The target is a DUF2059 domain-containing protein from Alphaproteobacteria.

Target sequence: MTKILQKHMPDAFKRVARMVGYSLLLGDTEAWHRLTVVLSARLTPEQRAAMAWAALRSLTPGQVAAVAETVLPQRAGQPIALLFNYMDEAAFWADMASEGELKAYALASFTRLSPDNQAAFLDYVQERAAA

Starting minibinder sequence: SEELEAAQARLKRVLLAIAAPLFEGAEDEDPEVVEVEKQLVPAAVERIVRTPNREKFDVFLGLSVDDDDELERKYAEALPPFRVARDLARR

In silico complex, binder last:
Amino acid sequence: MTKILQKHMPDAFKRVARMVGYSLLLGDTEAWHRLTVVLSARLTPEQRAAMAWAALRSLTPGQVAAVAETVLPQRAGQPIALLFNYMDEAAFWADMASEGELKAYALASFTRLSPDNQAAFLDYVQERAAA
Amino acid sequence: SEELEAAQARLKRVLLAIAAPLFEGAEDEDPEVVEVEKQLVPAAVERIVRTPNREKFDVFLGLSVDDDDELERKYAEALPPFRVARDLARR
């Protein structure tokens, strides 16, 4: 990029380009998560979509599918609600989950319960463990 | 070793100082966003310090310094401590 173009680039574009550069330098998952925050704050949805389109067009169809799977929310709304009820959804997921995933989701889910529901859940779980 | 740790500390200080001006005048911006952006810089510095790589070092300087004349001065400041840290890390 020429020196003249760099001087006339909007500050928001320069900051984004810089943060993309640092993220590429790092190349780890945490850097990509941080970059997501930056892109959300400094670019419009249209600009983000255009960048994503360009990046995806550089990949094979299989790679595109793999990336899409990792970025799409698996728990956004109720697609599994079509499987009858959320207890069945949770059971199916838990049956295939790793020990680490089980611990992570159990803690996160419990933390988001109301205090009354936390107490009720603990009573339930402790009663079953004692049996 | 103590010698390696001292070289790494010197390089870290130099690289952080080079990038510090990037965040001058950011008080009017969303502090949560700015803090996330700031975290990328020390992470990049640590990567270069712990695993010296000339290509990443060059990229870091180019990203951190806009002006070509200033970039030349920053290379003069940073390249010697980078070489020392890299040479010690290879031992």
């Amino acid at each position: 990029m020429t020196k003249i173009l760099q001087k006339h680039m909007p500050d928001a574009f320069k900051r984004v380009a810089r943060m993309v550069g640092y993220s590429l330098l790092l190349g780890d998952t945490e850097a990509w998560h941080r970059l997501t925050v930056v892109l959300s704050a400094r670019l419009t949805p249209e600009q983000r979509a255009a960048m994503a389109w360009a990046a995806l067009r550089s990949l094979t169809p299989g790679q595109v599918a793999a990336v899409a799977e990792t970025v799409l929310p698996q728990r956004a709304g109720q697609p599994i609600a079509l499987l009858f009820n959320y207890m069945d959804e949770a059971a199916f997921w838990a049956d295939m989950a790793s020990e680490g995933e089980l611990k992570a989701y159990a803690l996160a889910s419990f933390t988001r319960l109301s205090p009354d529901n936390q107490a009720a859940f603990l009573d339930y779980v402790q009663e079953r463990a004692a049996a | 070793s103590e010698e390696l740790e001292a070289a790494q500390a010197r390089l870290k200080r130099v690289l952080l100082a080079i990038a510090a001006p990037l965040f001058e005048g950011a008080e009017d911006e969303d502090p949560e966003v700015v803090e996330v952006e700031k975290q990328l810089v020390p992470a990049a510095v640590e990567r270069i310090v712990r695993t010296p790589n000339r290509e990443k070092f060059d990229v870091f300087l180019g990203l951190s310094v806009d002006d070509d004349d200033e970039l030349e001065r920053k290379y003069a400041e940073a390249l010697p401590p980078f070489r020392v840290a890299r040479d010690l890390a290879r031992r």

Every structure and effect described here is computed from a prediction of the complex rather than measured.

As a result of L40M+A44S, both in the binder's second helix, predicted affinity is gained. Methionine keeps the leucine's contacts with target M19, A31 and R34 and also reaches Y22 and L35, while serine stays against target L25 and trades L26 for Y22. Binder F23 loses target M19. Methionine's flexible reach may help, but neither change is tested alone. This mutant becomes the current lead.

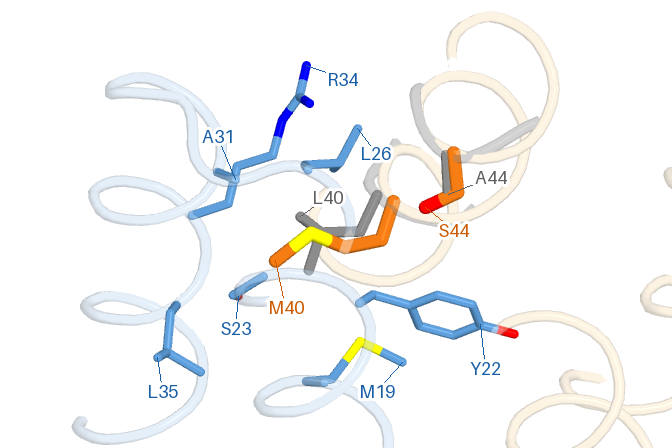
L40M+A44S near target M19, Y22, L26 and R34, with old side chains gray, new ones orange and target residues blue. In every panel, a dashed line is a polar contact in that particular model; some don't hold up in repeat predictions, and the text doesn't count them.

The M40Q+L63M mutant will presumably bind far more weakly than the current lead. No reliable complex emerges, so explanations are tentative. Glutamine brings a polar amide to the largely nonpolar patch around target M19 and L35. In the third helix, methionine replaces a leucine that rests on target G21 and Y22 and hydrogen-bonds to R18 through the backbone.

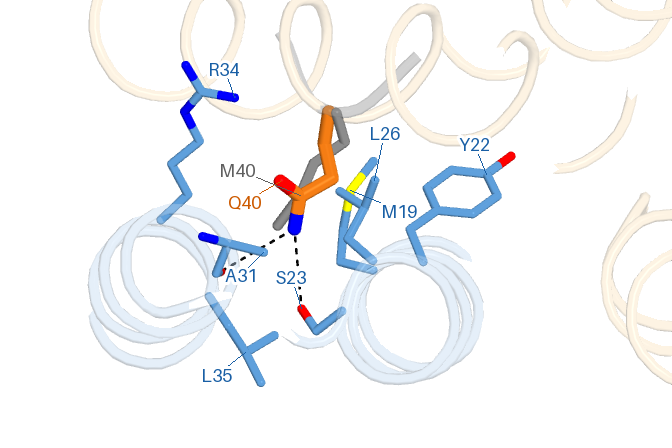
M40Q among target M19, Y22, A31, R34 and L35.

Introducing L22W+Q39Y+F60M sharply lowers predicted affinity and leaves the binding mode unresolved. In the current lead, first-helix L22 and third-helix F60 both lean on target Y22, and Q39 lies against target R34. Adding a bulky indole while removing a phenyl ring could spoil the fit around that tyrosine.

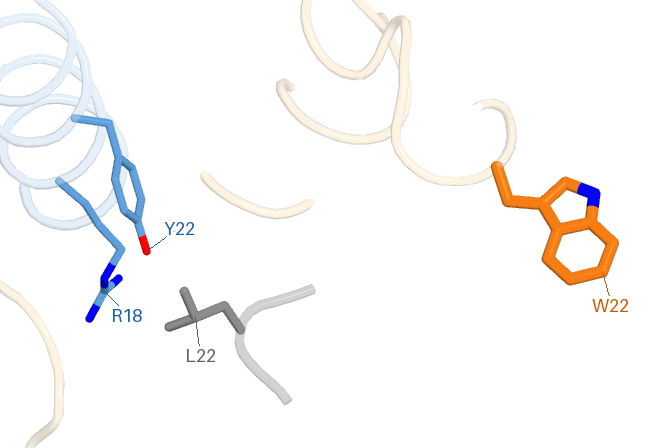
L22W beside target R18 and Y22, with the mutant laid onto the earlier design's pose.

For V34L+F60I+L63F, modelled binding is far weaker than that of the current lead, with no dependable placement on the target. Binder V34 only grazes target R42, so suspicion falls more on the swaps beside target Y22. Position 63 also faces target G21, a close approach that may leave too little room for a rigid ring.

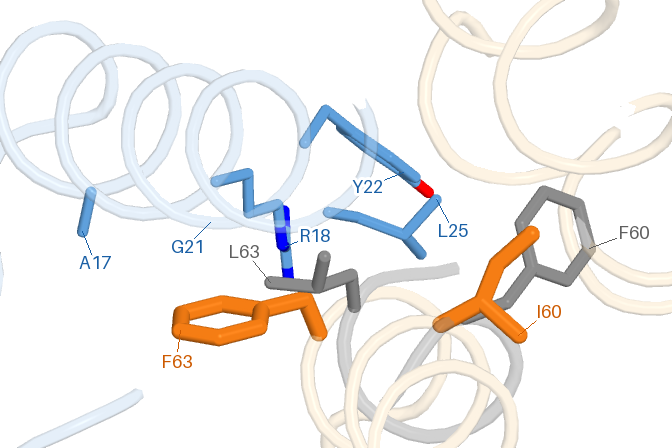
L63F+F60I near target R18, G21, Y22 and L25.

Binding-wise, E37D+V41L+S44A is predicted to be severely impaired, and its contacts cannot be assigned. Binder E37 forms salt bridges with target R15 and R42 while lying against M19 and V38, and the shorter aspartate may not span that site. Leucine could also crowd target Y22, which V41 touches, whereas A44 simply restores the starting residue.

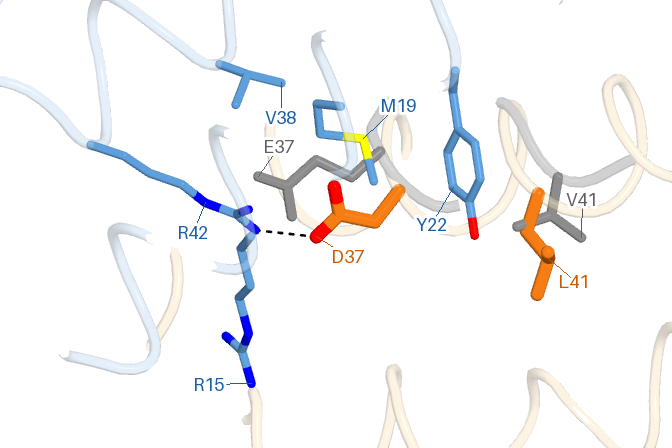
E37D+V41L near target R15, M19, Y22, V38 and R42.

Between the current lead and Q39D+A43V+D66E, the lead is expected to be much the better binder, and the mutant finds no convincing pose. Aspartate replaces the glutamine against target R34, valine adds branching against target L26, and glutamate lengthens the loop residue paired with target R18. Aspartate and valine both favor helices less than the residues they replace, which may contribute.

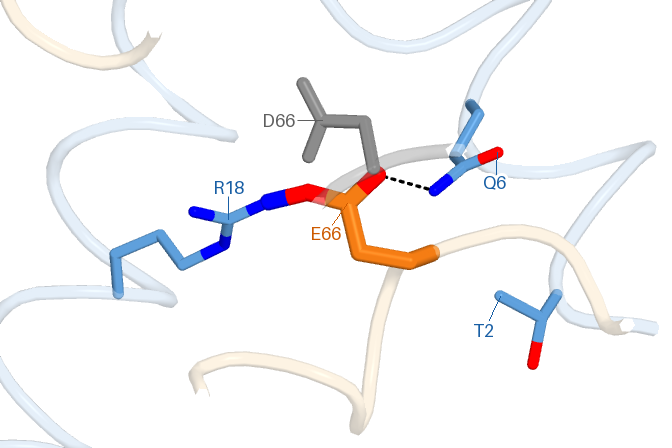
D66E near target T2, Q6 and R18.

With R47M+S64V, a great deal of predicted affinity is lost. Methionine settles against target L25 and L26, which the arginine only brushes in the current lead, but valine cannot make the serine's hydrogen bond to target Y22. Binder K56 also loses its hydrogen bond to the target L25 backbone, and binder M40 and S44 lose some packing. Extra nonpolar contact apparently does not repay these losses.

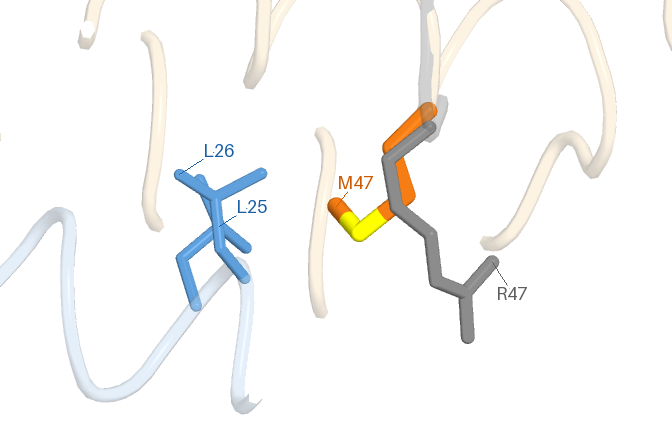
R47M beside target L25 and L26.

The Q39W+M40E mutant is expected to bind far less well than the current lead, and yields no trustworthy complex. Glutamate might seem a partner for target R34, but position 40 also faces M19, A31 and L35, where burying a charge is probably costly. The large tryptophan next door may add to the problem.

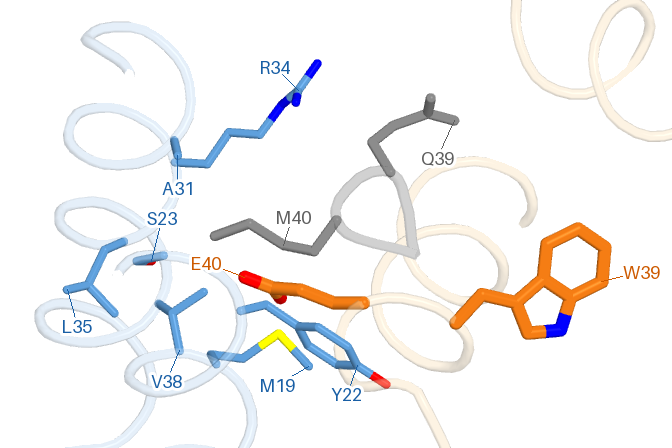
M40E+Q39W near target M19, A31, R34 and L35, with the mutant laid onto the earlier design's pose.

Introducing L22A+E29Q lowers predicted affinity. Alanine loses target Y22 and scarcely reaches R18, while the neutral glutamine gives up the loop's salt bridges to target R15 and R42. Binder F23 and E37 also stop packing against R15, suggesting that this whole side of the interface loosens.

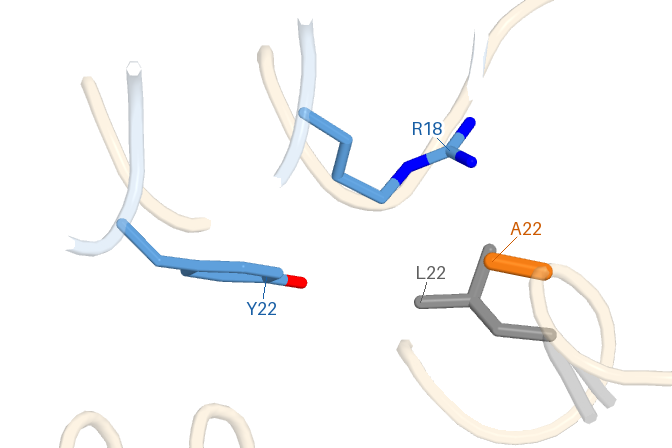
L22A beside target R18 and Y22.

In the case of Q39M+S44D, computed binding is much weaker than that of the current lead. Methionine still lies against target R34, but aspartate makes no lasting contact, and binder M40 and A43 lose packing nearby. A carboxylate probably suits neither the nonpolar target L25 and L26 nor the like charge of D28.

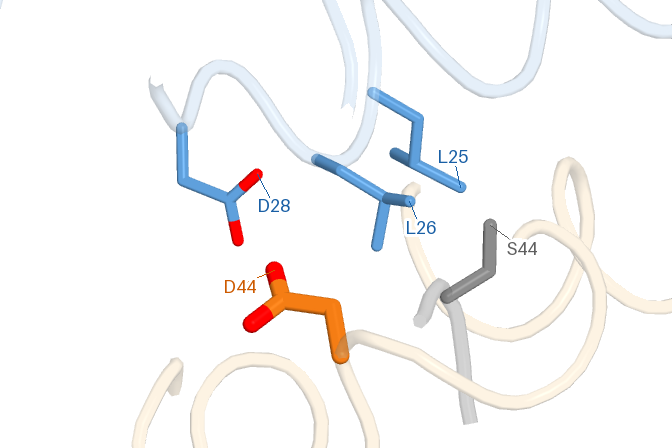
S44D near target L25, L26 and D28, with the old binder laid onto the new pose.

For M40L+A76P+E77R, predicted binding is heavily impaired. The restored leucine gives up target Y22 and L35, binder L22 regains a backbone hydrogen bond to target R15, and binder F23 shifts from R15 to M19. These shifts hardly explain so large a drop. Positions 76 and 77 make no steady target contact, but proline may disrupt the fourth helix, in which both sit.

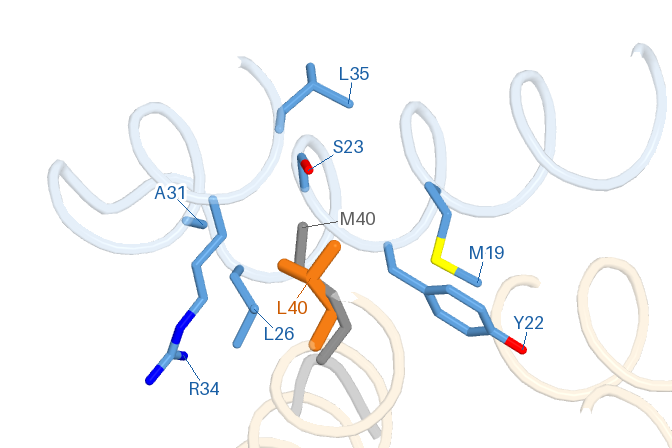
M40L among target M19, Y22, A31, R34 and L35.

Of the current lead and M40L+P42L+K74A, the mutant is predicted to be by far the better binder. As in the previous mutant, leucine touches target M19, A31 and R34 and the binder L22 hydrogen bond returns, but binder F23 now holds both target R15 and M19. Neither position 42 nor 74 steadily contacts the target. Removing proline may regularize the second helix, which carries much of the interface, and alanine may stabilize the fourth, though neither effect is isolated. This mutant becomes the current lead, with S44 retained.

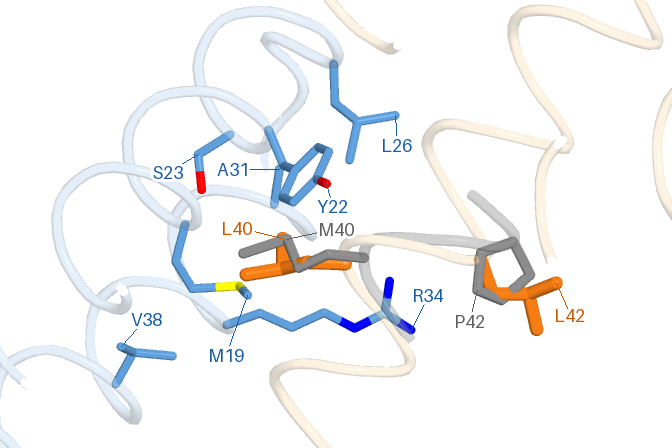
M40L+P42L near target M19, Y22, A31, R34 and V38.

As a result of E29D+V36G+K56Q, modelled affinity falls. The shorter aspartate keeps the salt bridge to target R42 but loses R15. Glycine abandons target V37 and only skims R34, while glutamine remains against target L25 without the lysine's hydrogen bond to its backbone. Each change removes something, so the cost may be shared.

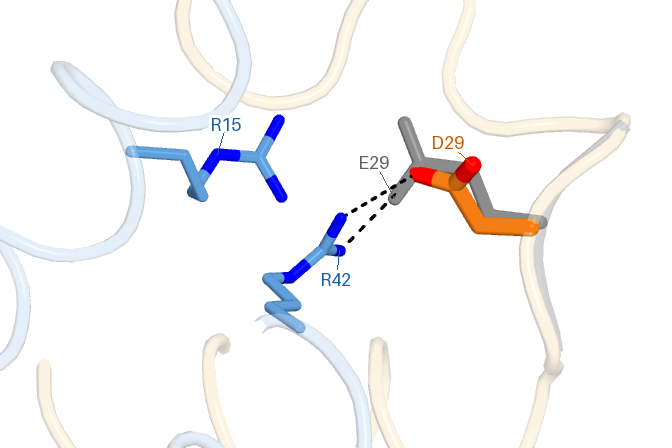
E29D beside target R15 and R42, with the old binder laid onto the new pose.

The E29R+E37D+Q39S mutant will presumably bind much more weakly than the current lead, and no credible pose is found. Arginine puts positive charge opposite target R15 and R42 just as the other acid serving them is shortened. Serine also offers less surface to target R34.

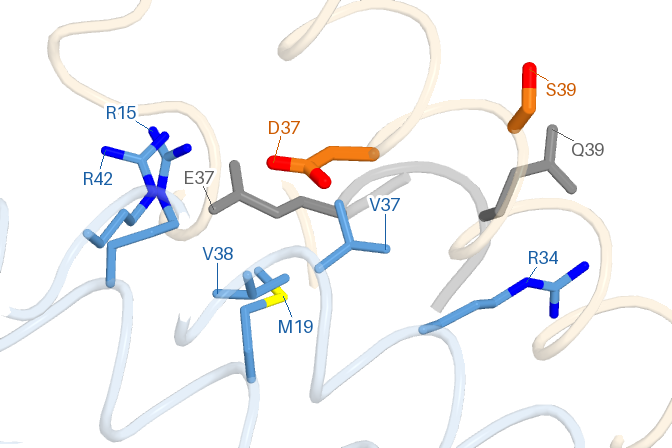
E37D+Q39S near target R15, R34 and R42, with the mutant laid onto the earlier design's pose.

Introducing E29Q+L40F+K56R greatly reduces predicted affinity. Phenylalanine extends to target Y22, S23 and L35, but binder L22 loses Y22 and binder F23 loses M19, as though the ring displaces them. Glutamine retains only a hydrogen bond to target R42, and arginine lacks the lysine's bond to the target L25 backbone. Broader contact at one position does not ensure a better interface.

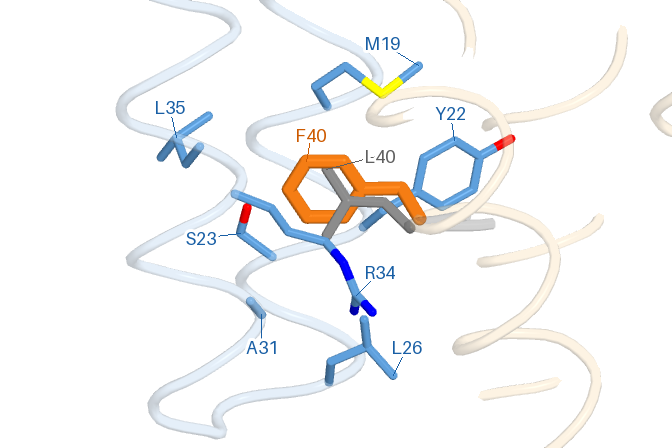
L40F among target M19, Y22, S23, A31, R34 and L35.

When E37L+L63H is assessed, its predicted binding is far below that of the current lead, with no well-defined complex. Leucine cannot form salt bridges with target R15 and R42, and histidine brings a polar ring to the snug site on target G21 and Y22.

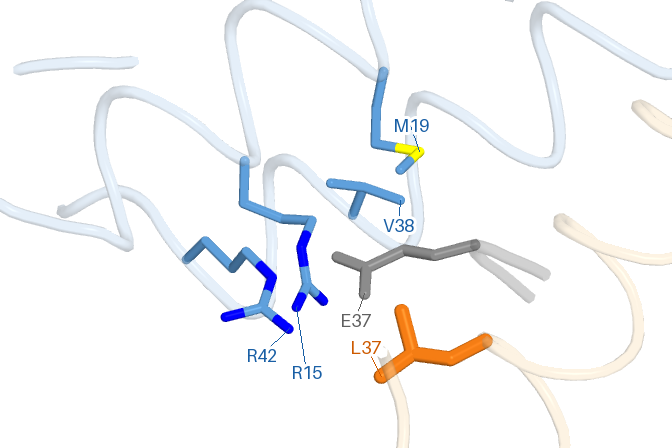
E37L near target R15, M19, V38 and R42, with the mutant laid onto the earlier design's pose.

Modelled binding of E37L+L63V is strongly impaired. Valine preserves the contacts of position 63, but L37 lies against target M19 and Y22 without either salt bridge. Binder F23 loses target R15 and M19, and binder E32, V33 and V36 pick up new contacts, suggesting a shifted second helix. Loss of the glutamate is the likelier cause, consistent with every mutant that replaces it.

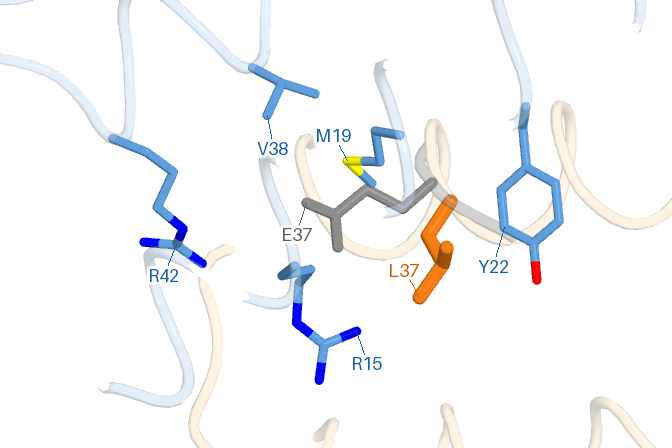
E37L near target R15, M19, Y22 and R42.

The best design overall comes from the M40L+P42L+K74A mutant. It differs from the start by P42L+A44S+K74A and is predicted to bind far better, through a confidently modelled interface with nearly the same contacts.

Final sequence: SEELEAAQARLKRVLLAIAAPLFEGAEDEDPEVVEVEKQLVLASVERIVRTPNREKFDVFLGLSVDDDDELERAYAEALPPFRVARDLARR

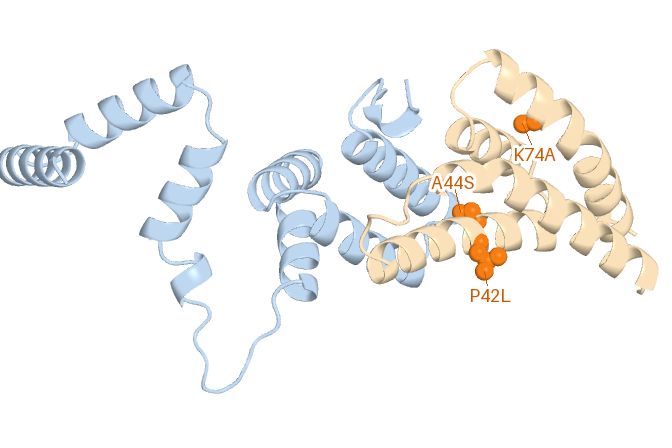
The final complex, with the target pale blue, the binder pale orange and side chains that differ from the start as orange spheres.

The predictions favor a binder that meets the target's arginines with acids: glutamates at 29 and 37 for R15 and R42, and aspartate at 66 for R18. They favor nonpolar L22, F23, V41, F60 and L63 around target M19 and Y22, leucine or methionine at 40, and V36 against target R34 and V37. Along target L25 and L26, the preferred design has small, uncharged residues at 43 and 44 and hydrogen bonds to the backbone from R47 and K56. Its R47 also pairs with target D28, and its S64 bonds to target Y22.

Because changes always come in groups, these preferences are inferences. The predictions disfavor shortening, neutralizing or reversing the glutamates, placing polar side chains at 40 or an acid at 44, and adding rings at 22, 40 or 63. They also suggest keeping proline out of the body of a helix, even where it does not touch the target.